The target is fatty acid-binding protein homolog 1 from Echinococcus granulosus.

Target sequence: MEAFLGTWKMEKSEGFDKIMERLGVDFVTRKMGNLVKPNLIVTDLGGGKYKMRSESTFKTTECSFKLGEKFKEVTPDSREVASLITVENGVMKHEQDDKTKVTYIERVVEGNELKATVKVDEVVCVRTYSKVA

Starting antibody Fv, numbered sequentially along each chain: VH: EVQLVESGGGLVQPGRSLRLSCTASGFTFSSFVMDWVRQAPGKGLEWVAEILTKLFGHHTEYAESVKGRFTISRDDSKSIVYLQMNSLRTEDTALYYCTRLSVKFGFRGSYSYFDVWGKGTTVTVSS VL: DIQMTQSPSSVSASVGDRVTITCRASQSVLGYVNWYQQKPGKAPKLLIYKTSNLESGVPSRFSGSGSGTDFTLTISSLQPEDFASYFCQQTGYSPYTFGGGTKVEME

The two are predicted to dock like this:
Amino acid sequence: MEAFLGTWKMEKSEGFDKIMERLGVDFVTRKMGNLVKPNLIVTDLGGGKYKMRSESTFKTTECSFKLGEKFKEVTPDSREVASLITVENGVMKHEQDDKTKVTYIERVVEGNELKATVKVDEVVCVRTYSKVA
Amino acid sequence: EVQLVESGGGLVQPGRSLRLSCTASGFTFSSFVMDWVRQAPGKGLEWVAEILTKLFGHHTEYAESVKGRFTISRDDSKSIVYLQMNSLRTEDTALYYCTRLSVKFGFRGSYSYFDVWGKGTTVTVSS
Amino acid sequence: DIQMTQSPSSVSASVGDRVTITCRASQSVLGYVNWYQQKPGKAPKLLIYKTSNLESGVPSRFSGSGSGTDFTLTISSLQPEDFASYFCQQTGYSPYTFGGGTKVEME
């Protein structure tokens, strides 16, 4: 988890429209989602607890969790999902189950770059972040 | 009272230009996506154009039939949405409605619909 | 463009009748189908959003259902003020498209 802590500015997002479409998001909301580049903020809350916050001028979402323990999360498109986050061999694995589809997110940090790979079924989105200061 | 009032319609010859205006009142105009929808005489409804809020850079979308000829814009300080119509054709003849697109974020995600409509302004393009 | 095929194009009915209008999309619209009522010389009015949700102030005799490509609007007991045209609309994809309409008229 230490490598993931901090504030990450989104630099690039490829394939997000198709992910939103696969998740059943309507056109205007997909258009809005393609136009924003939320920051990702990961915070150590102490006691093995962490907070992950997605922050933009449009919408801010956050969740708190312990590794390996399921928790409830609300996505930016307002779905309630059952989530699980683990870290294995430097890879943060994040699952979001909305009871219809499961979204798999893998985050890897290399230097000042965070790469998030988002998968739903065969559909893939890659998001790239840079560490703020 | 939530209200949309269109103006600027009229009779014009093909190839000419016309600018429609829609004045909004009774709600926070700058917070809503705005659209134009038209209805040819005795015909169904056809979506024309959409403009997002300032948070999304006033991004626009157009029906293919009007792309390159029509421009939607907005003035949030005056609560007005515009439709600039250039190179008008006889098939553009219709009653033009200004509409408010409501985007709701519900328990199972988001959805959108046209919840407020004006009375429309008539555009007649006659050769 | 996603075509929204409405049927019937018209129906003659009496007060108290159950009226069912169908709308078929040429492909899946992710369940994003809205229904509007339009009276002669008036602007459309929203009745139902996202398949089955009733807009505020709309009488409970109106209901919507459907999935995939097939959607319906039902008026359980027709009232005198319900003689009008009805349109479905999809908002899942650009361009938004409307059905051709169904005119409900007095028998």

All structures, and every verdict on whether a mutation helped, hurt or preserved binding, were computed rather than measured.

The first mutant combined H:G109D + L:S94E (H: and L: mark the heavy and light chains; target residues carry no prefix). H:Gly109 in CDR-H3 had grazed Asp77, Ser78 and Arg79, while L:Ser94 in CDR-L3 lay against Phe27. Predicted binding was essentially unchanged, so the starting design remained the parent. The aspartate found no stable partner, and the glutamate still met Phe27, suggesting that neither charge added anything useful.

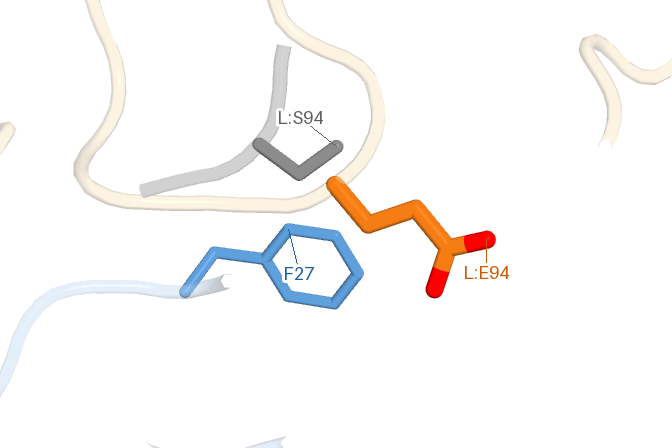
L:S94E beside Phe27, with the old side chain gray, the new one orange and the target blue. Dashes in these pictures mark polar contacts in a single prediction; the text follows the consensus of the predictions, so the two can differ.

In H:F105A + L:Y96F, the original CDR-H3 phenylalanine had rested on Phe58 and the CDR-L3 tyrosine on Phe27. The pair was predicted to impair binding and was dropped. L:Phe96 touched Phe27 and Val28, but H:Ala105 only brushed Ser78. Losing the aromatic contact with Phe58 was a plausible cause, although neither mutation was tested alone.

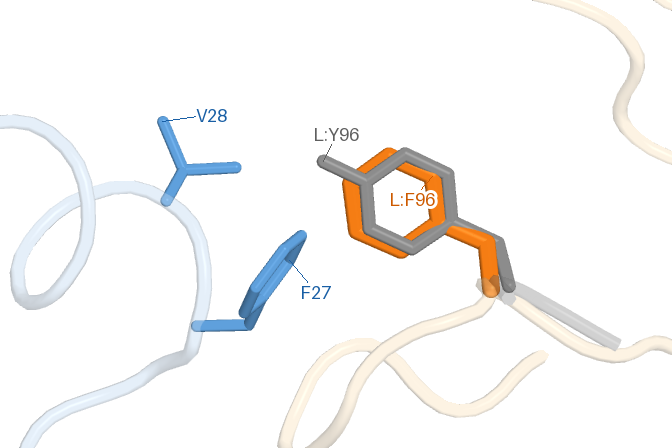
L:Y96F with target residues Phe27 and Val28.

L:L30V + L:Y32H altered CDR-L1. The leucine had touched Gly24; the tyrosine had covered Gly24, Val25 and Asp26 and hydrogen-bonded to the backbone of Gly24 and Asp26. By the model, this mutant was more likely to bind, and it became the parent. Valine still reached Gly24, and histidine kept the hydrogen bonding while packing only against Asp26. Elsewhere, H:Ser110 gained hydrogen bonds to Asp26 and Asp77, though other contacts lapsed. The smaller side chains may have let the loops settle differently.

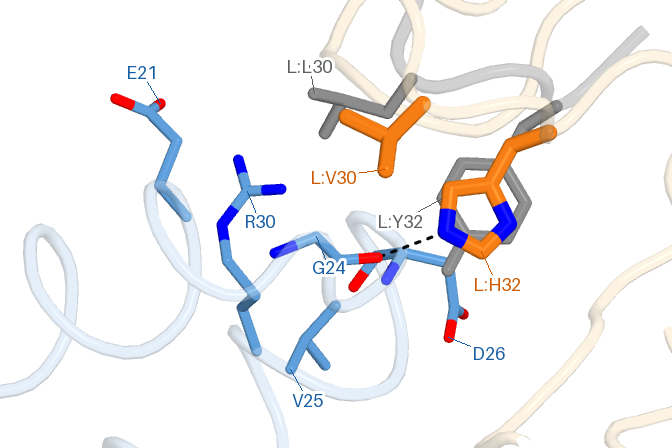
L:L30V + L:Y32H with Glu21, Gly24, Val25, Asp26 and Arg30.

H:F107S replaced a CDR-H3 ring that now only skimmed Ser78, Arg79 and Glu80. It was predicted to improve binding slightly and was carried forward. Serine lay against Glu80 and formed a backbone-to-backbone hydrogen bond with it. A small side chain probably let the main chain approach this target strand.

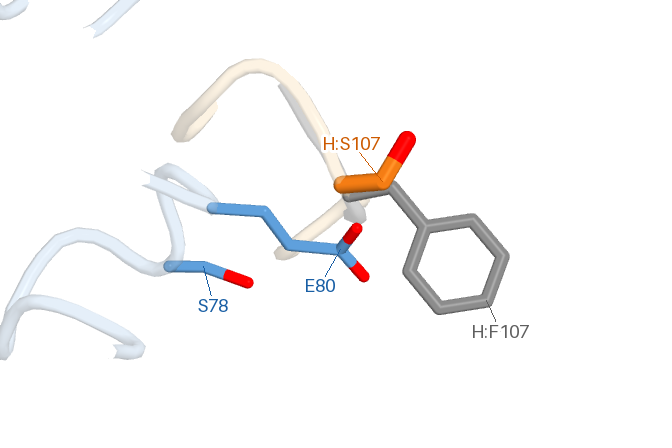
H:F107S with Ser78 and Glu80.

Next door, H:G106D changed a glycine whose backbone had hydrogen-bonded to Ser78. The model saw little difference, and the parent was kept. Aspartate sat only loosely near Asp77, Ser78 and Arg79, and that bond disappeared. Gains elsewhere, including a hydrogen bond from H:His59 to Lys31, may have compensated.

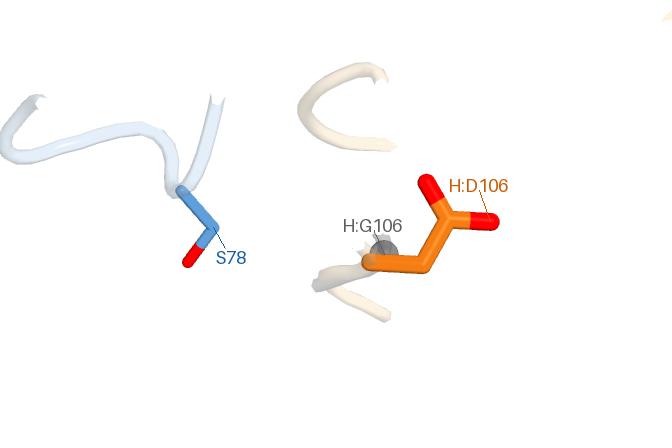
H:G106D with Ser78.

L:Y93K replaced a CDR-L3 tyrosine that had leaned on Glu21. The mutant was about as likely to bind, by the model, and was not adopted. Lysine formed a salt bridge with Glu21, but the backbone hydrogen bond between L:Gly92 and Phe27 was lost. Surface salt bridges often yield little, because both charges must give up favorable interactions with water.

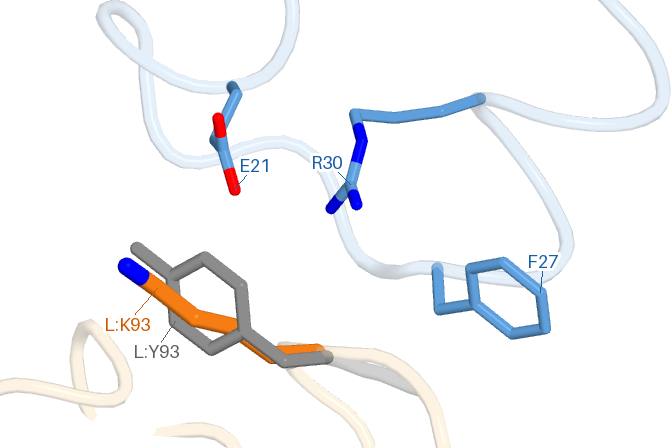
L:Y93K with Glu21, Phe27 and Arg30.

H:V103M + L:Y96I changed a CDR-H3 valine that scarcely reached Val28 and Thr29, along with the tyrosine against Phe27. The combination was predicted to impair binding and was discarded. Methionine packed against Val28, Thr29 and Met32, but isoleucine made no lasting contact. H:Glu61 also left Phe27, and H:Phe105 left Phe58. Uncovering these target rings may have outweighed the new packing, though the blame could not be assigned to either mutation.

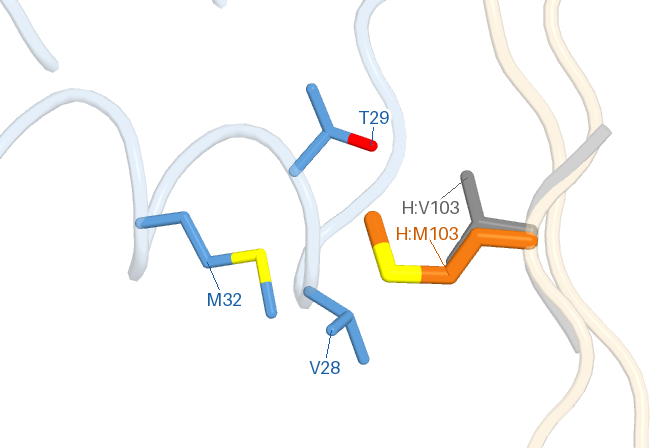
H:V103M with Val28, Thr29 and Met32.

In H:L55E + L:H32Y, the CDR-H2 leucine had contacted Thr57, while the histidine had touched Asp26 and hydrogen-bonded to the Gly24 backbone. The model rated this mutant less likely to bind, so the parent stood. Glutamate hardly reached Thr57 and Phe58, whereas the restored tyrosine again spread over Gly24, Val25 and Asp26. Either the lost leucine contact or the bulkier ring could have been responsible.

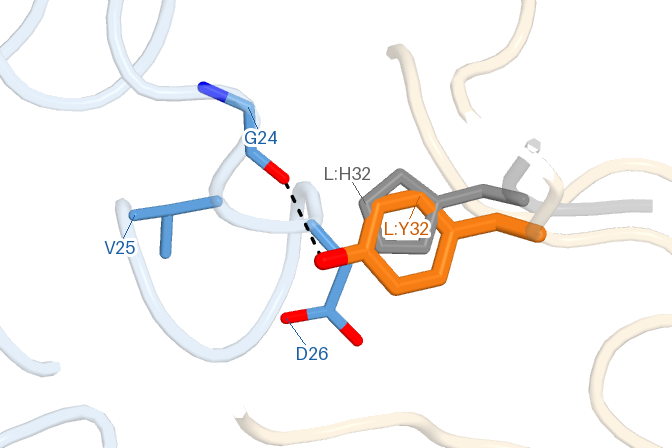
L:H32Y with Gly24, Val25 and Asp26.

L:G92F changed a CDR-L3 glycine whose backbone had hydrogen-bonded to Phe27 and Arg30. This mutation was predicted to improve binding and joined the parent. The ring lay across Glu21, Gly24 and Val25, where a target helix gives way to a loop. The Arg30 bond survived, while the Phe27 bond and the contact of L:Tyr93 with Glu21 were lost. Burying surface that glycine could not reach probably more than paid for them.

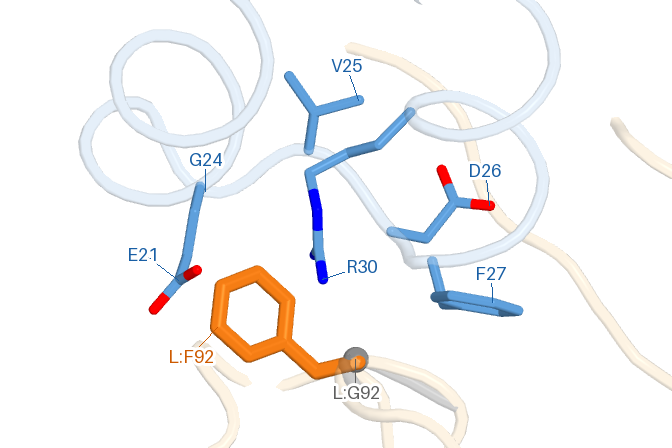
L:G92F with Glu21, Gly24, Val25, Asp26, Phe27 and Arg30.

L:Y93R revisited the neighboring tyrosine, by now only marginally in touch with Glu21, Phe27 and Arg30. Predicted binding held level, and tyrosine stayed. Like lysine before it, arginine formed a salt bridge with Glu21, suggesting again that pairing this charge brought little net benefit.

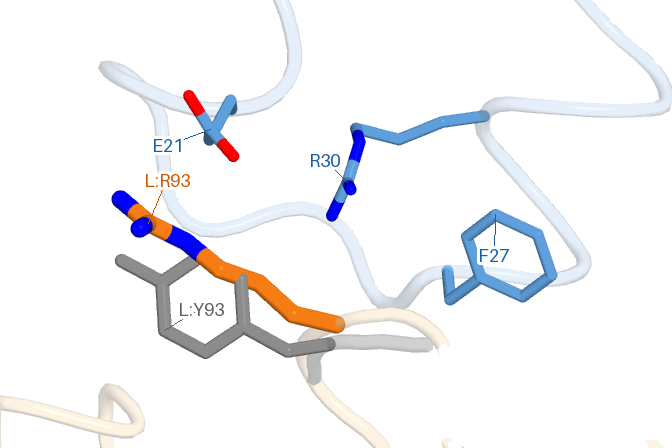
L:Y93R with Glu21, Phe27 and Arg30.

H:L52D put an acid in place of a CDR-H2 leucine that had packed against Lys31. The mutant was less likely to bind, by the model, and was rejected. Aspartate made only glancing contact with Lys31 and Met32. Lys31 switched its salt bridge from H:Glu61 to H:Glu50, and H:His59 lost Leu35. Lysine has a long hydrocarbon stem, which leucine probably covered better than a short, charged side chain could.

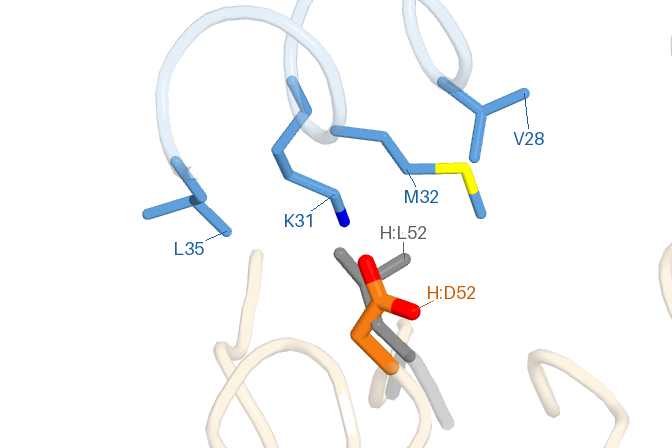
H:L52D with Val28, Lys31, Met32 and Leu35.

L:H32Y was then made alone, replacing the histidine that touched Asp26 and hydrogen-bonded to the Gly24 backbone. The reversion was predicted to impair binding, so histidine was retained. Tyrosine kept both interactions and added packing against Gly24, so the local contacts did not explain the result. The larger ring may have shifted the wider interface, where H:Gly106 lost its hydrogen bond to Ser78.

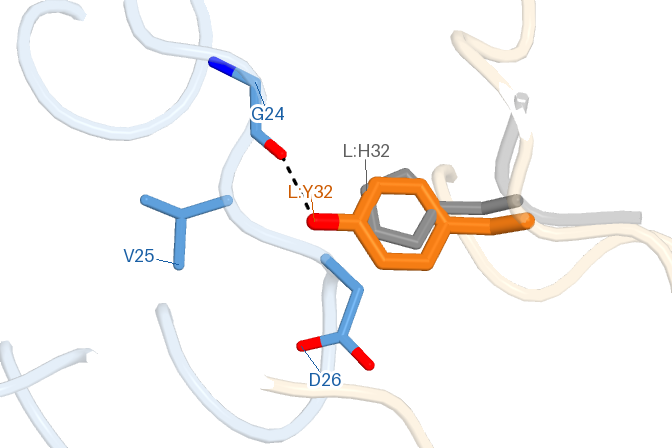
The single mutation L:H32Y with Gly24, Val25 and Asp26.

H:F56L altered a CDR-H2 ring nestled among Met32, Leu35, Val36 and Phe58. The computed effect was neutral, and the parent was unchanged. Leucine held only Met32, while the backbone of H:Leu55 gained a hydrogen bond to Thr57. That bond, together with the retained hydrophobic character, may have offset the lost packing.

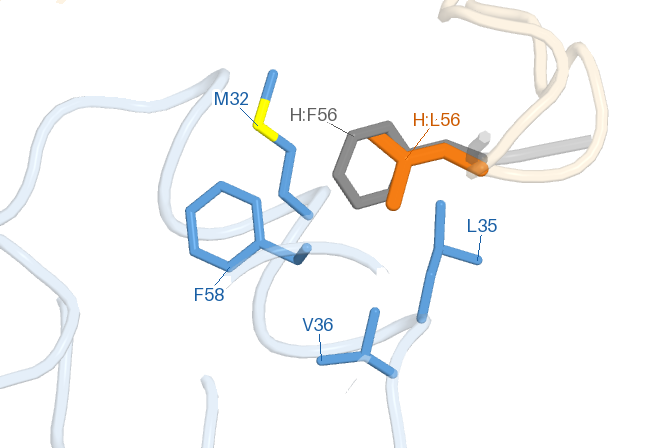
H:F56L with Met32, Leu35, Val36 and Phe58.

H:L55N replaced the adjacent leucine, which now rested on Thr57 and Phe58. Binding was predicted to stay much the same, and the mutation was not kept. Asparagine merely grazed Thr57, implying that the leucine's contacts had contributed little.

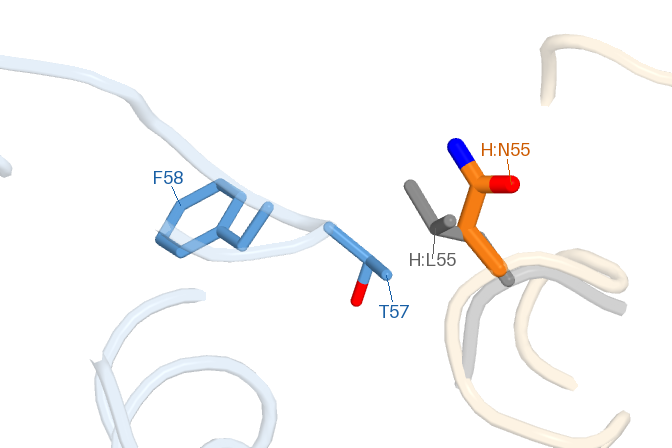
H:L55N with Thr57 and Phe58.

L:S94G removed the serine side chain lying against Phe27. The model favored neither version, so serine remained. Glycine made only faint contact with Phe27, and other contacts reshuffled. The serine therefore seemed dispensable.

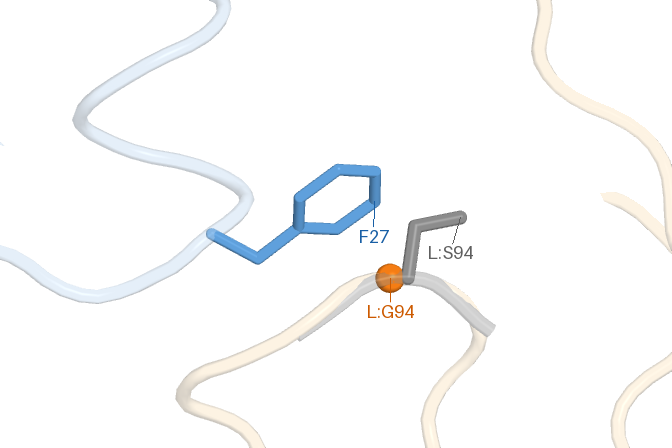
L:S94G with Phe27.

L:T91Q + L:S94W changed that serine again, together with a CDR-L3 threonine that shared a main-chain hydrogen bond with Phe27. Predicted binding was about equal to that of the parent, which was retained. Glutamine preserved the bond and tryptophan packed against Phe27, while H:Arg108 came near the like-charged Lys99 of the target. A main-chain bond can survive a change of side chain, which may explain the tolerance at L:Thr91.

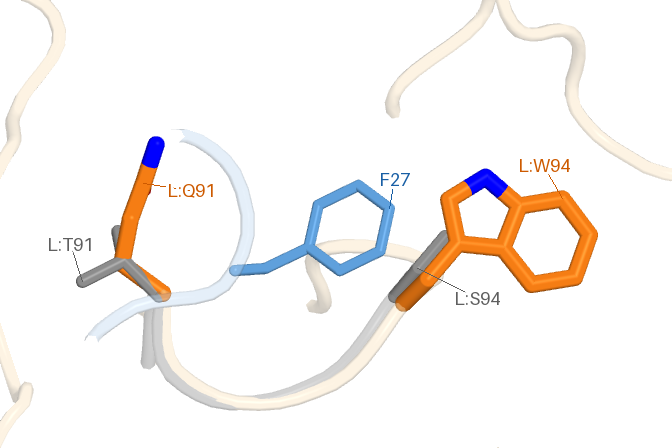
L:T91Q + L:S94W with Phe27.

The best design overall carried H:F107S + L:L30V + L:Y32H + L:G92F. By the model, it was far more likely to bind than the starting antibody, and its interface was predicted with confidence.

Final sequence: VH: EVQLVESGGGLVQPGRSLRLSCTASGFTFSSFVMDWVRQAPGKGLEWVAEILTKLFGHHTEYAESVKGRFTISRDDSKSIVYLQMNSLRTEDTALYYCTRLSVKFGSRGSYSYFDVWGKGTTVTVSS VL: DIQMTQSPSSVSASVGDRVTITCRASQSVVGHVNWYQQKPGKAPKLLIYKTSNLESGVPSRFSGSGSGTDFTLTISSLQPEDFASYFCQQTFYSPYTFGGGTKVEME

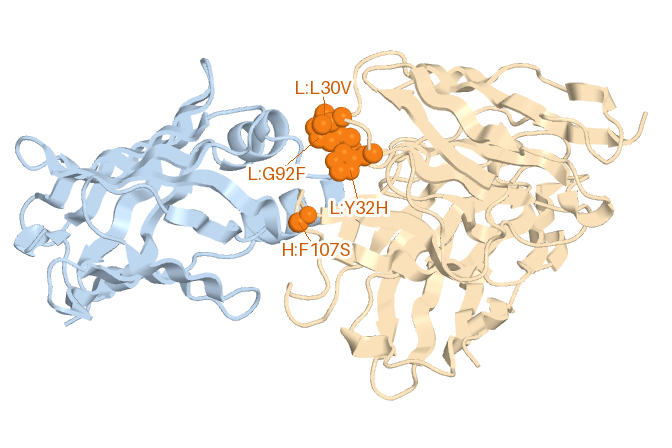
The final complex, with the target pale blue, the antibody pale orange and the mutated side chains as orange spheres.

Overall, the predictions favored a binder that enclosed the target's helices and loop from Glu21 to Val36. An aromatic ring at L:Phe92 covered Glu21, Gly24 and Val25, while the compact L:His32 was preferred to tyrosine beside Asp26. L:Val30 was never assessed alone. In CDR-H3, the small H:Ser107 gave a slight advantage at Glu80, and H:Ser110 and H:Ser112 supplied hydrogen bonds to Asp26.

The predictions also favored hydrophobic H:Leu52 against Lys31. Keeping aromatic rings at H:Phe105 and L:Tyr96, facing Phe58 and Phe27, appeared prudent, although that evidence came only from double mutants. H:Leu55, H:Phe56, L:Tyr93 and L:Ser94 each tolerated some substitution. The clearest things to avoid were aspartate in place of H:Leu52 and tyrosine in place of L:His32, while new salt bridges to Glu21 offered no predicted gain.